Target, a DUF2188 domain-containing protein from Actinomycetes: MEGDVETLYENQLWKNRVEGHQRAANTAKSRAEAVKTGRHMAKARRSVHTVRAEDGTVASRDDYRTSRRGVPLPLE

Starting binder, a nanobody numbered sequentially along its chain: QVQLVESGGGLVQAGGSLRLSCAASGSISSIFAMGWYRQAPGKQRELVAVIFRGGITDYADSVEGRSTISSDNAKNTVYLQLSSLKPEDTAVYYCNAVDSTGDSDEDDEEYWGQGTQVTVSS

Here is the predicted structure of the unmutated complex.
Amino acid sequence: MEGDVETLYENQLWKNRVEGHQRAANTAKSRAEAVKTGRHMAKARRSVHTVRAEDGTVASRDDYRTSRRGVPLPLE
Amino acid sequence: QVQLVESGGGLVQAGGSLRLSCAASGSISSIFAMGWYRQAPGKQRELVAVIFRGGITDYADSVEGRSTISSDNAKNTVYLQLSSLKPEDTAVYYCNAVDSTGDSDEDDEEYWGQGTQVTVSS
Repeated sequence: MEGDVETLYENQLWKNRVEGHQRAANTAKSRAEAVKTGRHMAKARRSVHTVRAEDGTVASRDDYRTSRRGVPLPLE
Repeated sequence: QVQLVESGGGLVQAGGSLRLSCAASGSISSIFAMGWYRQAPGKQRELVAVIFRGGITDYADSVEGRSTISSDNAKNTVYLQLSSLKPEDTAVYYCNAVDSTGDSDEDDEEYWGQGTQVTVSS
């Protein structure tokens, strides 16, 4: 879906990519940092975060479409 | 431990520009990400822009192409430049910072500014 975040290994670098955008995240220092960054991007966007293994297969997929993270919401 | 001080909001005419600033102070050595969110009357909050440690940025679709987030690490300050402003950009803009000491979200702490009003008139 547009706005979904994908963490992937490409050209020997871990990256985050937003579906529907041509902008790719620049290099992260490690897989763990890329995954953490991608997770925060997906939470902020209220979108789905997919992490791919180095071989391109899906390692995890987390749905944040109902996340309240990143907003000053009413107390509820 | 982290305090955020926002500035730069106000009233602007449609087609105009403005720059929001957010200065972080306190225990800031482990800030992972800083960004801007906004909430208009009757709407849910939305991401505007975020910048991560290491310079990675992300933008909401609604401001893509007319916004730039940047940081001045020496001053622990992030800036949001918005141009080609529209009445639908009217909202309270909140600075956000995420303080993280590890790879797990469980150690993350979020901090929010008080918000600054941006009003765009036609």

The site is largely helical, presenting the target's Lys36, Arg39, Lys43 and Arg45 alongside Thr37, His40 and Met41, with a loop around Val71 nearby. Every structure and outcome here is computed, not measured. Each candidate carries swaps in the binder and is compared with the template, the best design so far.

We begin with E106D/E109Y/E110D in CDR3. Only Glu110 has a steady partner, lying against the target's Arg69 in a salt bridge. Predicted binding is essentially unchanged, and the template stays. Asp110 keeps the bridge and the other two positions remain unengaged, which probably explains the tie.

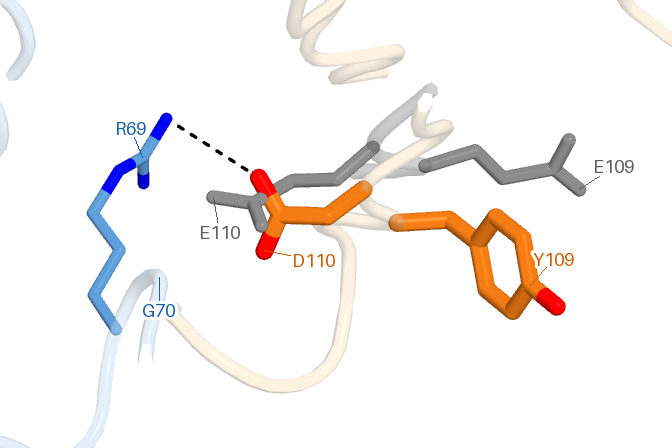
E110D and E109Y near the target's Arg69 and Gly70, with old side chains gray, new ones orange and target residues blue. In every panel, a dashed line is a polar contact in that particular model; the description keeps to bonds found in a majority of the models.

In F52S/Y59I/S100E, Phe52 starts against the target's Thr37, His40 and Met41, Tyr59 hydrogen-bonds through its backbone to target Arg45, and Ser100 bonds to target Lys36. Predicted binding is weaker. Ile59 keeps the backbone bond and Glu100 gains a salt bridge to Lys36, but Ser52 loses its hold. The lost nonpolar cover may outweigh the new charge pair.

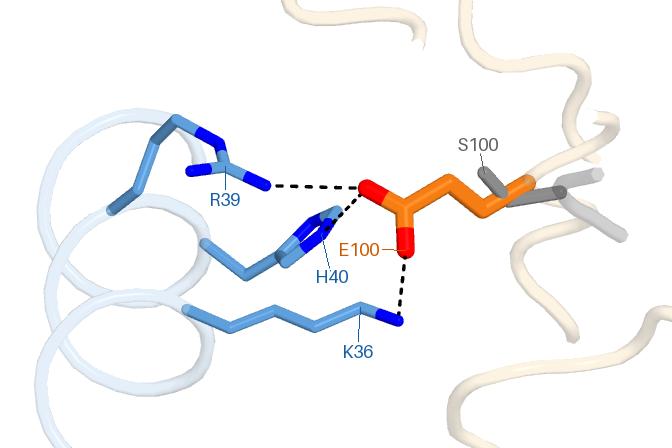
S100E beside the target's Lys36, Arg39 and His40, with the old binder laid onto the new pose.

Next comes D103E/E110W. Asp103 touches the target's Ala32 and makes a backbone hydrogen bond with Arg39, while Glu110 pairs with target Arg69. This candidate has stronger predicted binding and becomes the template. Glu103 still touches Ala32, and Trp110 trades the salt bridge for contact with the target's His40, Val71 and Pro72. A broad ring spanning helix and loop is the likely benefit, though the swaps are not separated.

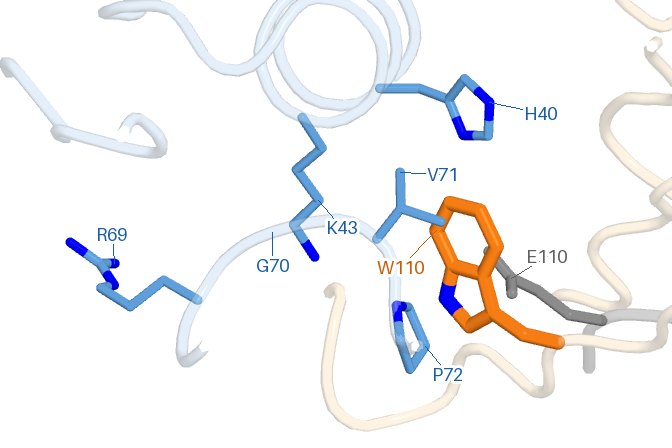
E110W among the target's His40, Lys43, Arg69, Gly70, Val71 and Pro72.

F32D/F52E replaces two rings: Phe32 rests on the target's Lys36, Thr37 and His40, and Phe52 on Thr37, His40 and Met41. The result is far weaker predicted binding, with no reliable placement of the binder. Even on a positively charged helix, this patch seems to need nonpolar cover more than acids.

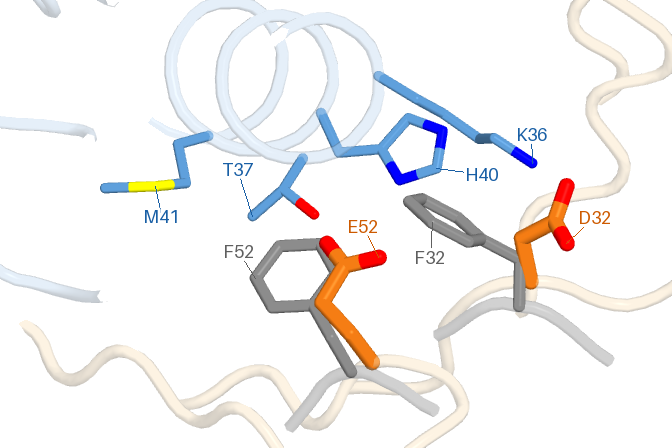
F52E and F32D by the target's Lys36, Thr37, His40 and Met41.

With Y59T/S100A/S104T, the contacts in play are Tyr59's backbone bond to target Arg45, Ser100's bond to target Lys36 and Ser104's glancing touch on that lysine. Predicted binding weakens. Thr59 and Ala100 both make backbone bonds, but Thr104 has no steady partner, and the binder's Asp108 loses a salt bridge to Lys36. A looser hold on the lysine may be responsible.

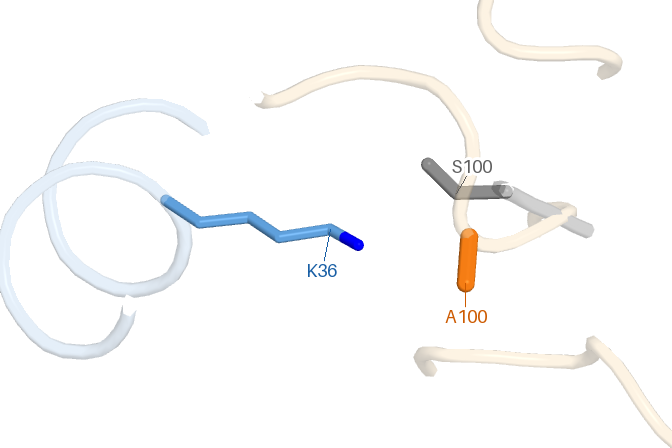
S100A next to the target's Lys36.

Consider I31F/G102S/S104D. Ile31 has no steady contact, while Gly102 and Ser104 only brush the target's Lys36. Predicted binding is stronger, and all three swaps enter the template. Ser102 makes a backbone hydrogen bond to Lys36, Asp104 grazes Lys36 and target Arg39, and Phe31 stays unengaged. The bond and the extra negative charge could both help.

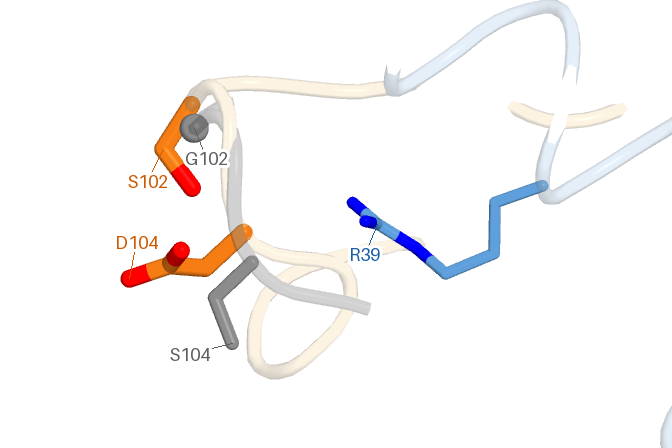
S104D and G102S with the target's Arg39.

In V98I/D105L, Val98 just reaches the target's His40, and Asp105 forms salt bridges with target Lys36, Arg39 and Lys43. Predicted binding is much weaker. Ile98 sits against His40 and Leu105 against Arg39, but the bridges from 105 are gone. Removing an acid from this basic cluster is a plausible cause, though Ile98 may share the blame.

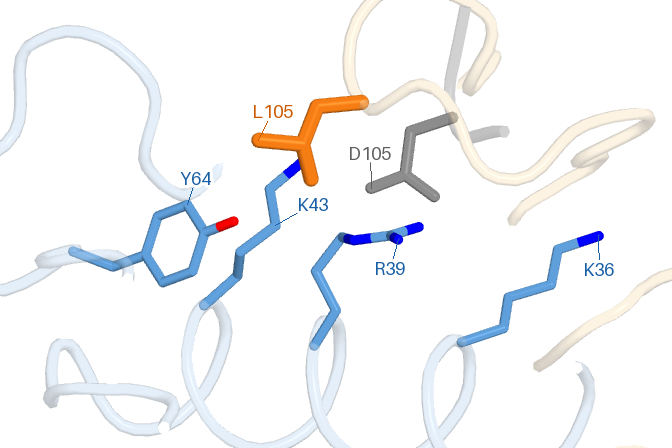
D105L among the target's Lys36, Arg39, Lys43 and Tyr64.

D99A/E103D/W110E changes the unengaged Asp99 and restores two starting residues. In the template, Glu103 meets the target's Ala32 and Arg39, and Trp110 covers His40, Val71 and Pro72. Weaker predicted binding follows. Asp103 keeps its contacts, Ala99 and Glu110 have no steady ones, and the binder's Tyr37 and Trp112 lose target Val71. This supports the inference that Trp110 helps hold the target's loop.

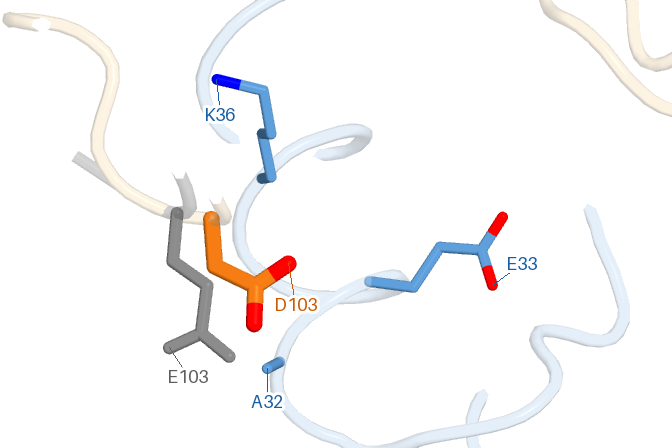
E103D near the target's Ala32, Glu33 and Lys36.

Now take F52I/V98L/T101D. Phe52 covers the target's Thr37, His40 and Met41, Val98 skims His40, and Thr101 has no steady partner. Predicted binding strengthens, making this the template. Ile52 keeps Thr37 and His40, Leu98 and the binder's Ala33 settle against His40, and Asp101 brushes target Lys36. A closer nonpolar fit around the histidine may explain the gain.

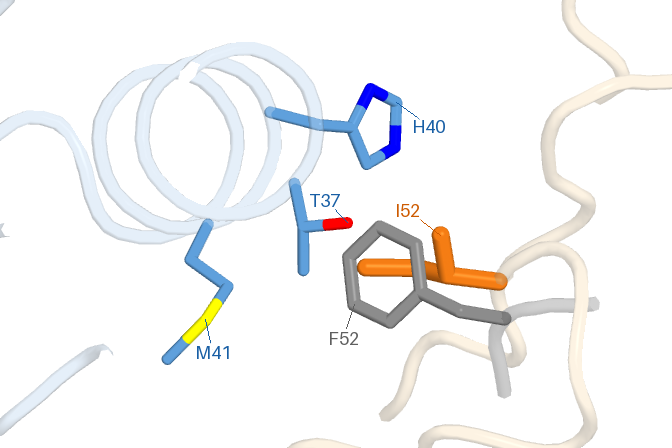
F52I facing the target's Thr37, His40 and Met41.

In I52K/I56L/D101N, Ile52 begins on the target's Thr37 and His40, Ile56 on Asn26 and Thr37, and Asp101 at the edge of Lys36. Here predicted binding is far weaker. Lys52 retains only Thr37, Leu56 only Asn26, and the binder's Ala33 leaves His40; Asn101 still grazes Lys36. Thinner packing and a more positive binder probably both suit this basic helix poorly.

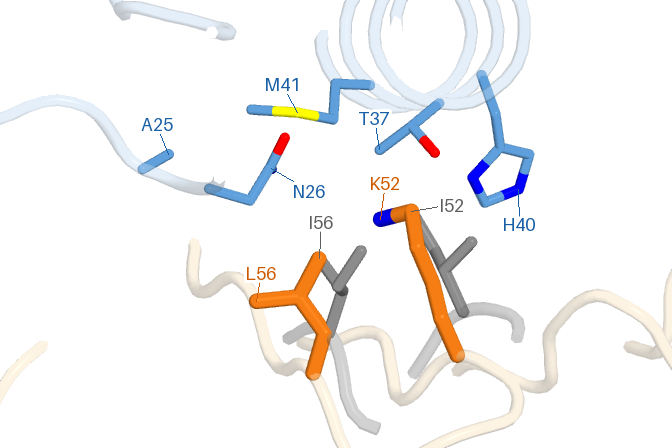
I52K and I56L by the target's Ala25, Asn26, Thr37, His40 and Met41.

F32L/Y59R/D108W alters Phe32, which lies on the target's Lys36 and His40, Tyr59, backbone-bonded to target Arg45, and Asp108, lightly touching target Lys43. Predicted binding becomes much weaker, and no dependable complex emerges. The lost ring at 32, the added bulk at 108 and the shift toward positive charge are all suspects.

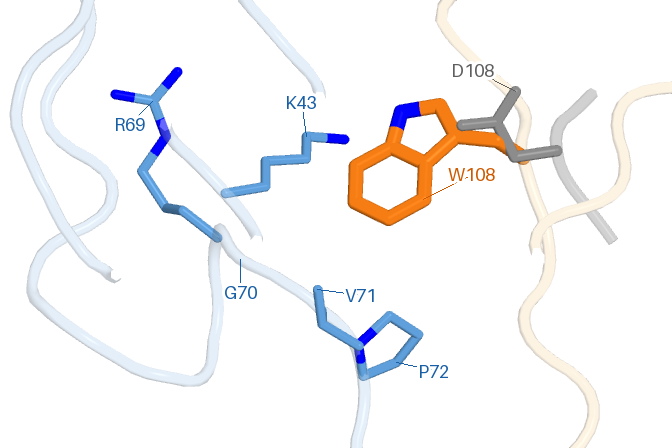
D108W near the target's Lys43, Arg69, Gly70, Val71 and Pro72, with the variant laid onto the earlier design's pose.

For Y59H/S100T/S102L, Tyr59 starts with its backbone bond to target Arg45, and both serines bond to target Lys36. The candidate shows weaker predicted binding. His59 keeps its bond, Thr100 still bonds to Lys36, and Leu102 lies against target Ala32, Glu33 and Lys36. However, the binder's Glu103 loses Ala32 and Arg39, so the leucine may displace its neighbor.

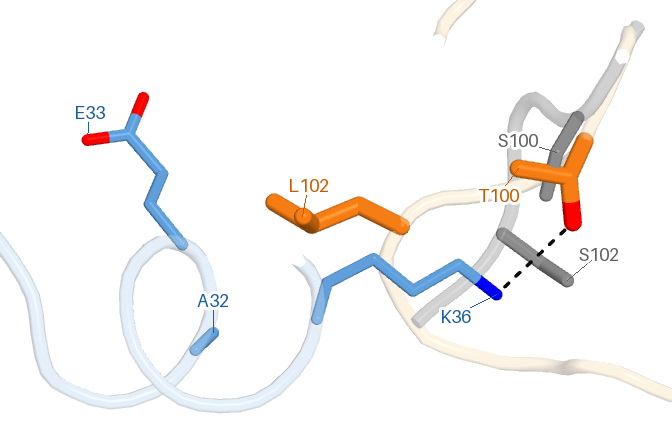
S102L and S100T beside the target's Ala32, Glu33 and Lys36.

Y59F/D108N removes a hydroxyl from Tyr59, whose backbone bonds to target Arg45, and the charge from Asp108, which skims target Lys43. Predicted binding is weaker. Phe59 keeps the bond, Asn108 has no steady contact, and the binder's Ser100 and Ser102 release target Lys36. Asp108 may help shape CDR3, but the contacts do not establish this.

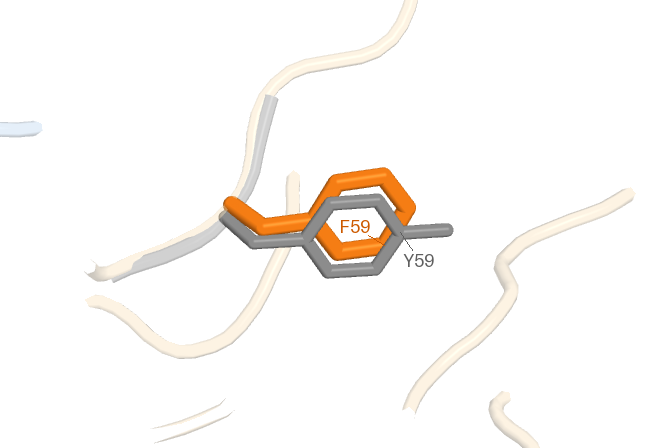
Y59F, with no target residue close enough to be drawn.

In D58W/Y59W/W110V, Asp58 touches target Met41 and forms a salt bridge with target Arg45, Tyr59 bonds to that arginine, and Trp110 spans target His40, Val71 and Pro72. Far weaker predicted binding results, and the binder cannot be placed with confidence. Giving up both the charge pair and the ring at 110 probably loosens separate parts of the interface.

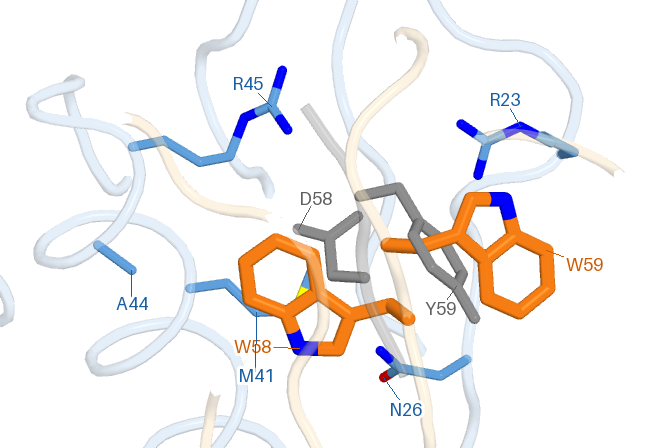
D58W and Y59W near the target's Arg23, Asn26, Met41, Ala44 and Arg45.

S100D/W110G changes Ser100, bonded to the target's Lys36, and Trp110, resting on His40, Val71 and Pro72. Predicted binding is much weaker. Asp100 forms a salt bridge with Lys36, but Gly110 has no steady contact, the binder shifts, and its framework loses some contacts with the target's loop. The bridge apparently cannot make up for the missing ring.

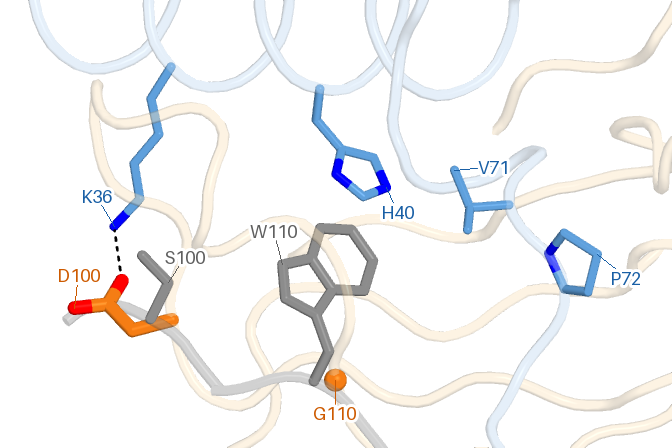
W110G and S100D with the target's Lys36, His40, Val71 and Pro72.

In L98I/D104W/D108Y, Leu98 lies against the target's His40, while Asp104 and Asp108 only graze target Arg39 and Lys43, respectively. The prediction is for far weaker binding. Ile98 keeps His40, Trp104 leans on Lys36 and Arg39, and Tyr108 on Lys43, yet the binder's Ser100 and Ser102 lose their bonds to Lys36. New packing seems a poor exchange for those bonds and the negative charge.

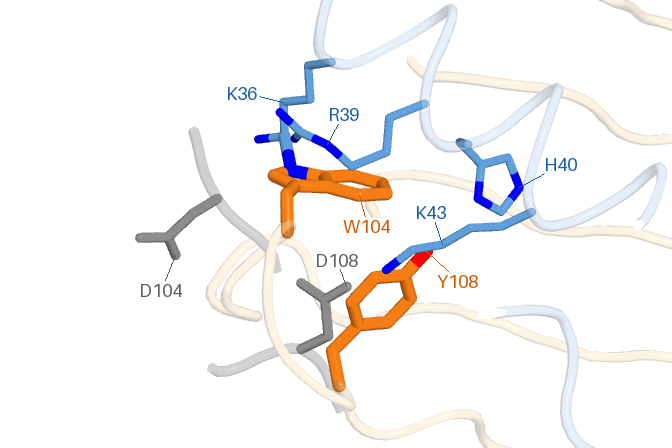
D104W and D108Y among the target's Lys36, Arg39, His40 and Lys43.

The best design overall carries I31F/F52I/V98L/T101D/G102S/D103E/S104D/E110W. Its modelled interface is confident, and its predicted binding is far stronger than at the start.

Final sequence: QVQLVESGGGLVQAGGSLRLSCAASGSISSFFAMGWYRQAPGKQRELVAVIIRGGITDYADSVEGRSTISSDNAKNTVYLQLSSLKPEDTAVYYCNALDSDSEDDEDDEWYWGQGTQVTVSS

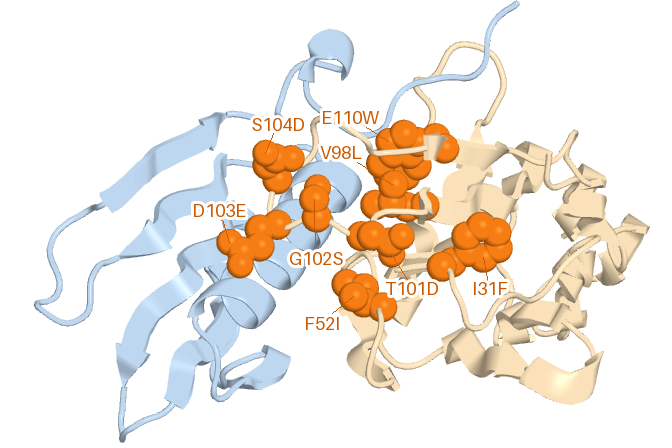
The whole final complex, with the target pale blue, the binder pale orange and side chains that differ from the start as orange spheres.

The predictions favor nonpolar cover around the target's His40 and Thr37: phenylalanine at binder position 32, isoleucine at 52 and 56, and leucine at 98. They favor tryptophan at 110, linking His40 to the target's Val71 and Pro72. Along the basic side of the helix, they favor serines at binder positions 100 and 102 to bond with Lys36, and an acidic CDR3 that retains Asp105 and Asp108. The target's Arg45 is best served by the binder's Asp58 and Tyr59, although the backbone bond does not explain a preference for tyrosine.

Since swaps always come in groups, these preferences remain inferences. The predictions argue against polar or charged residues at binder positions 32 and 52, against shrinking Trp110, and against trading the acids of CDR3 for bulky nonpolar side chains.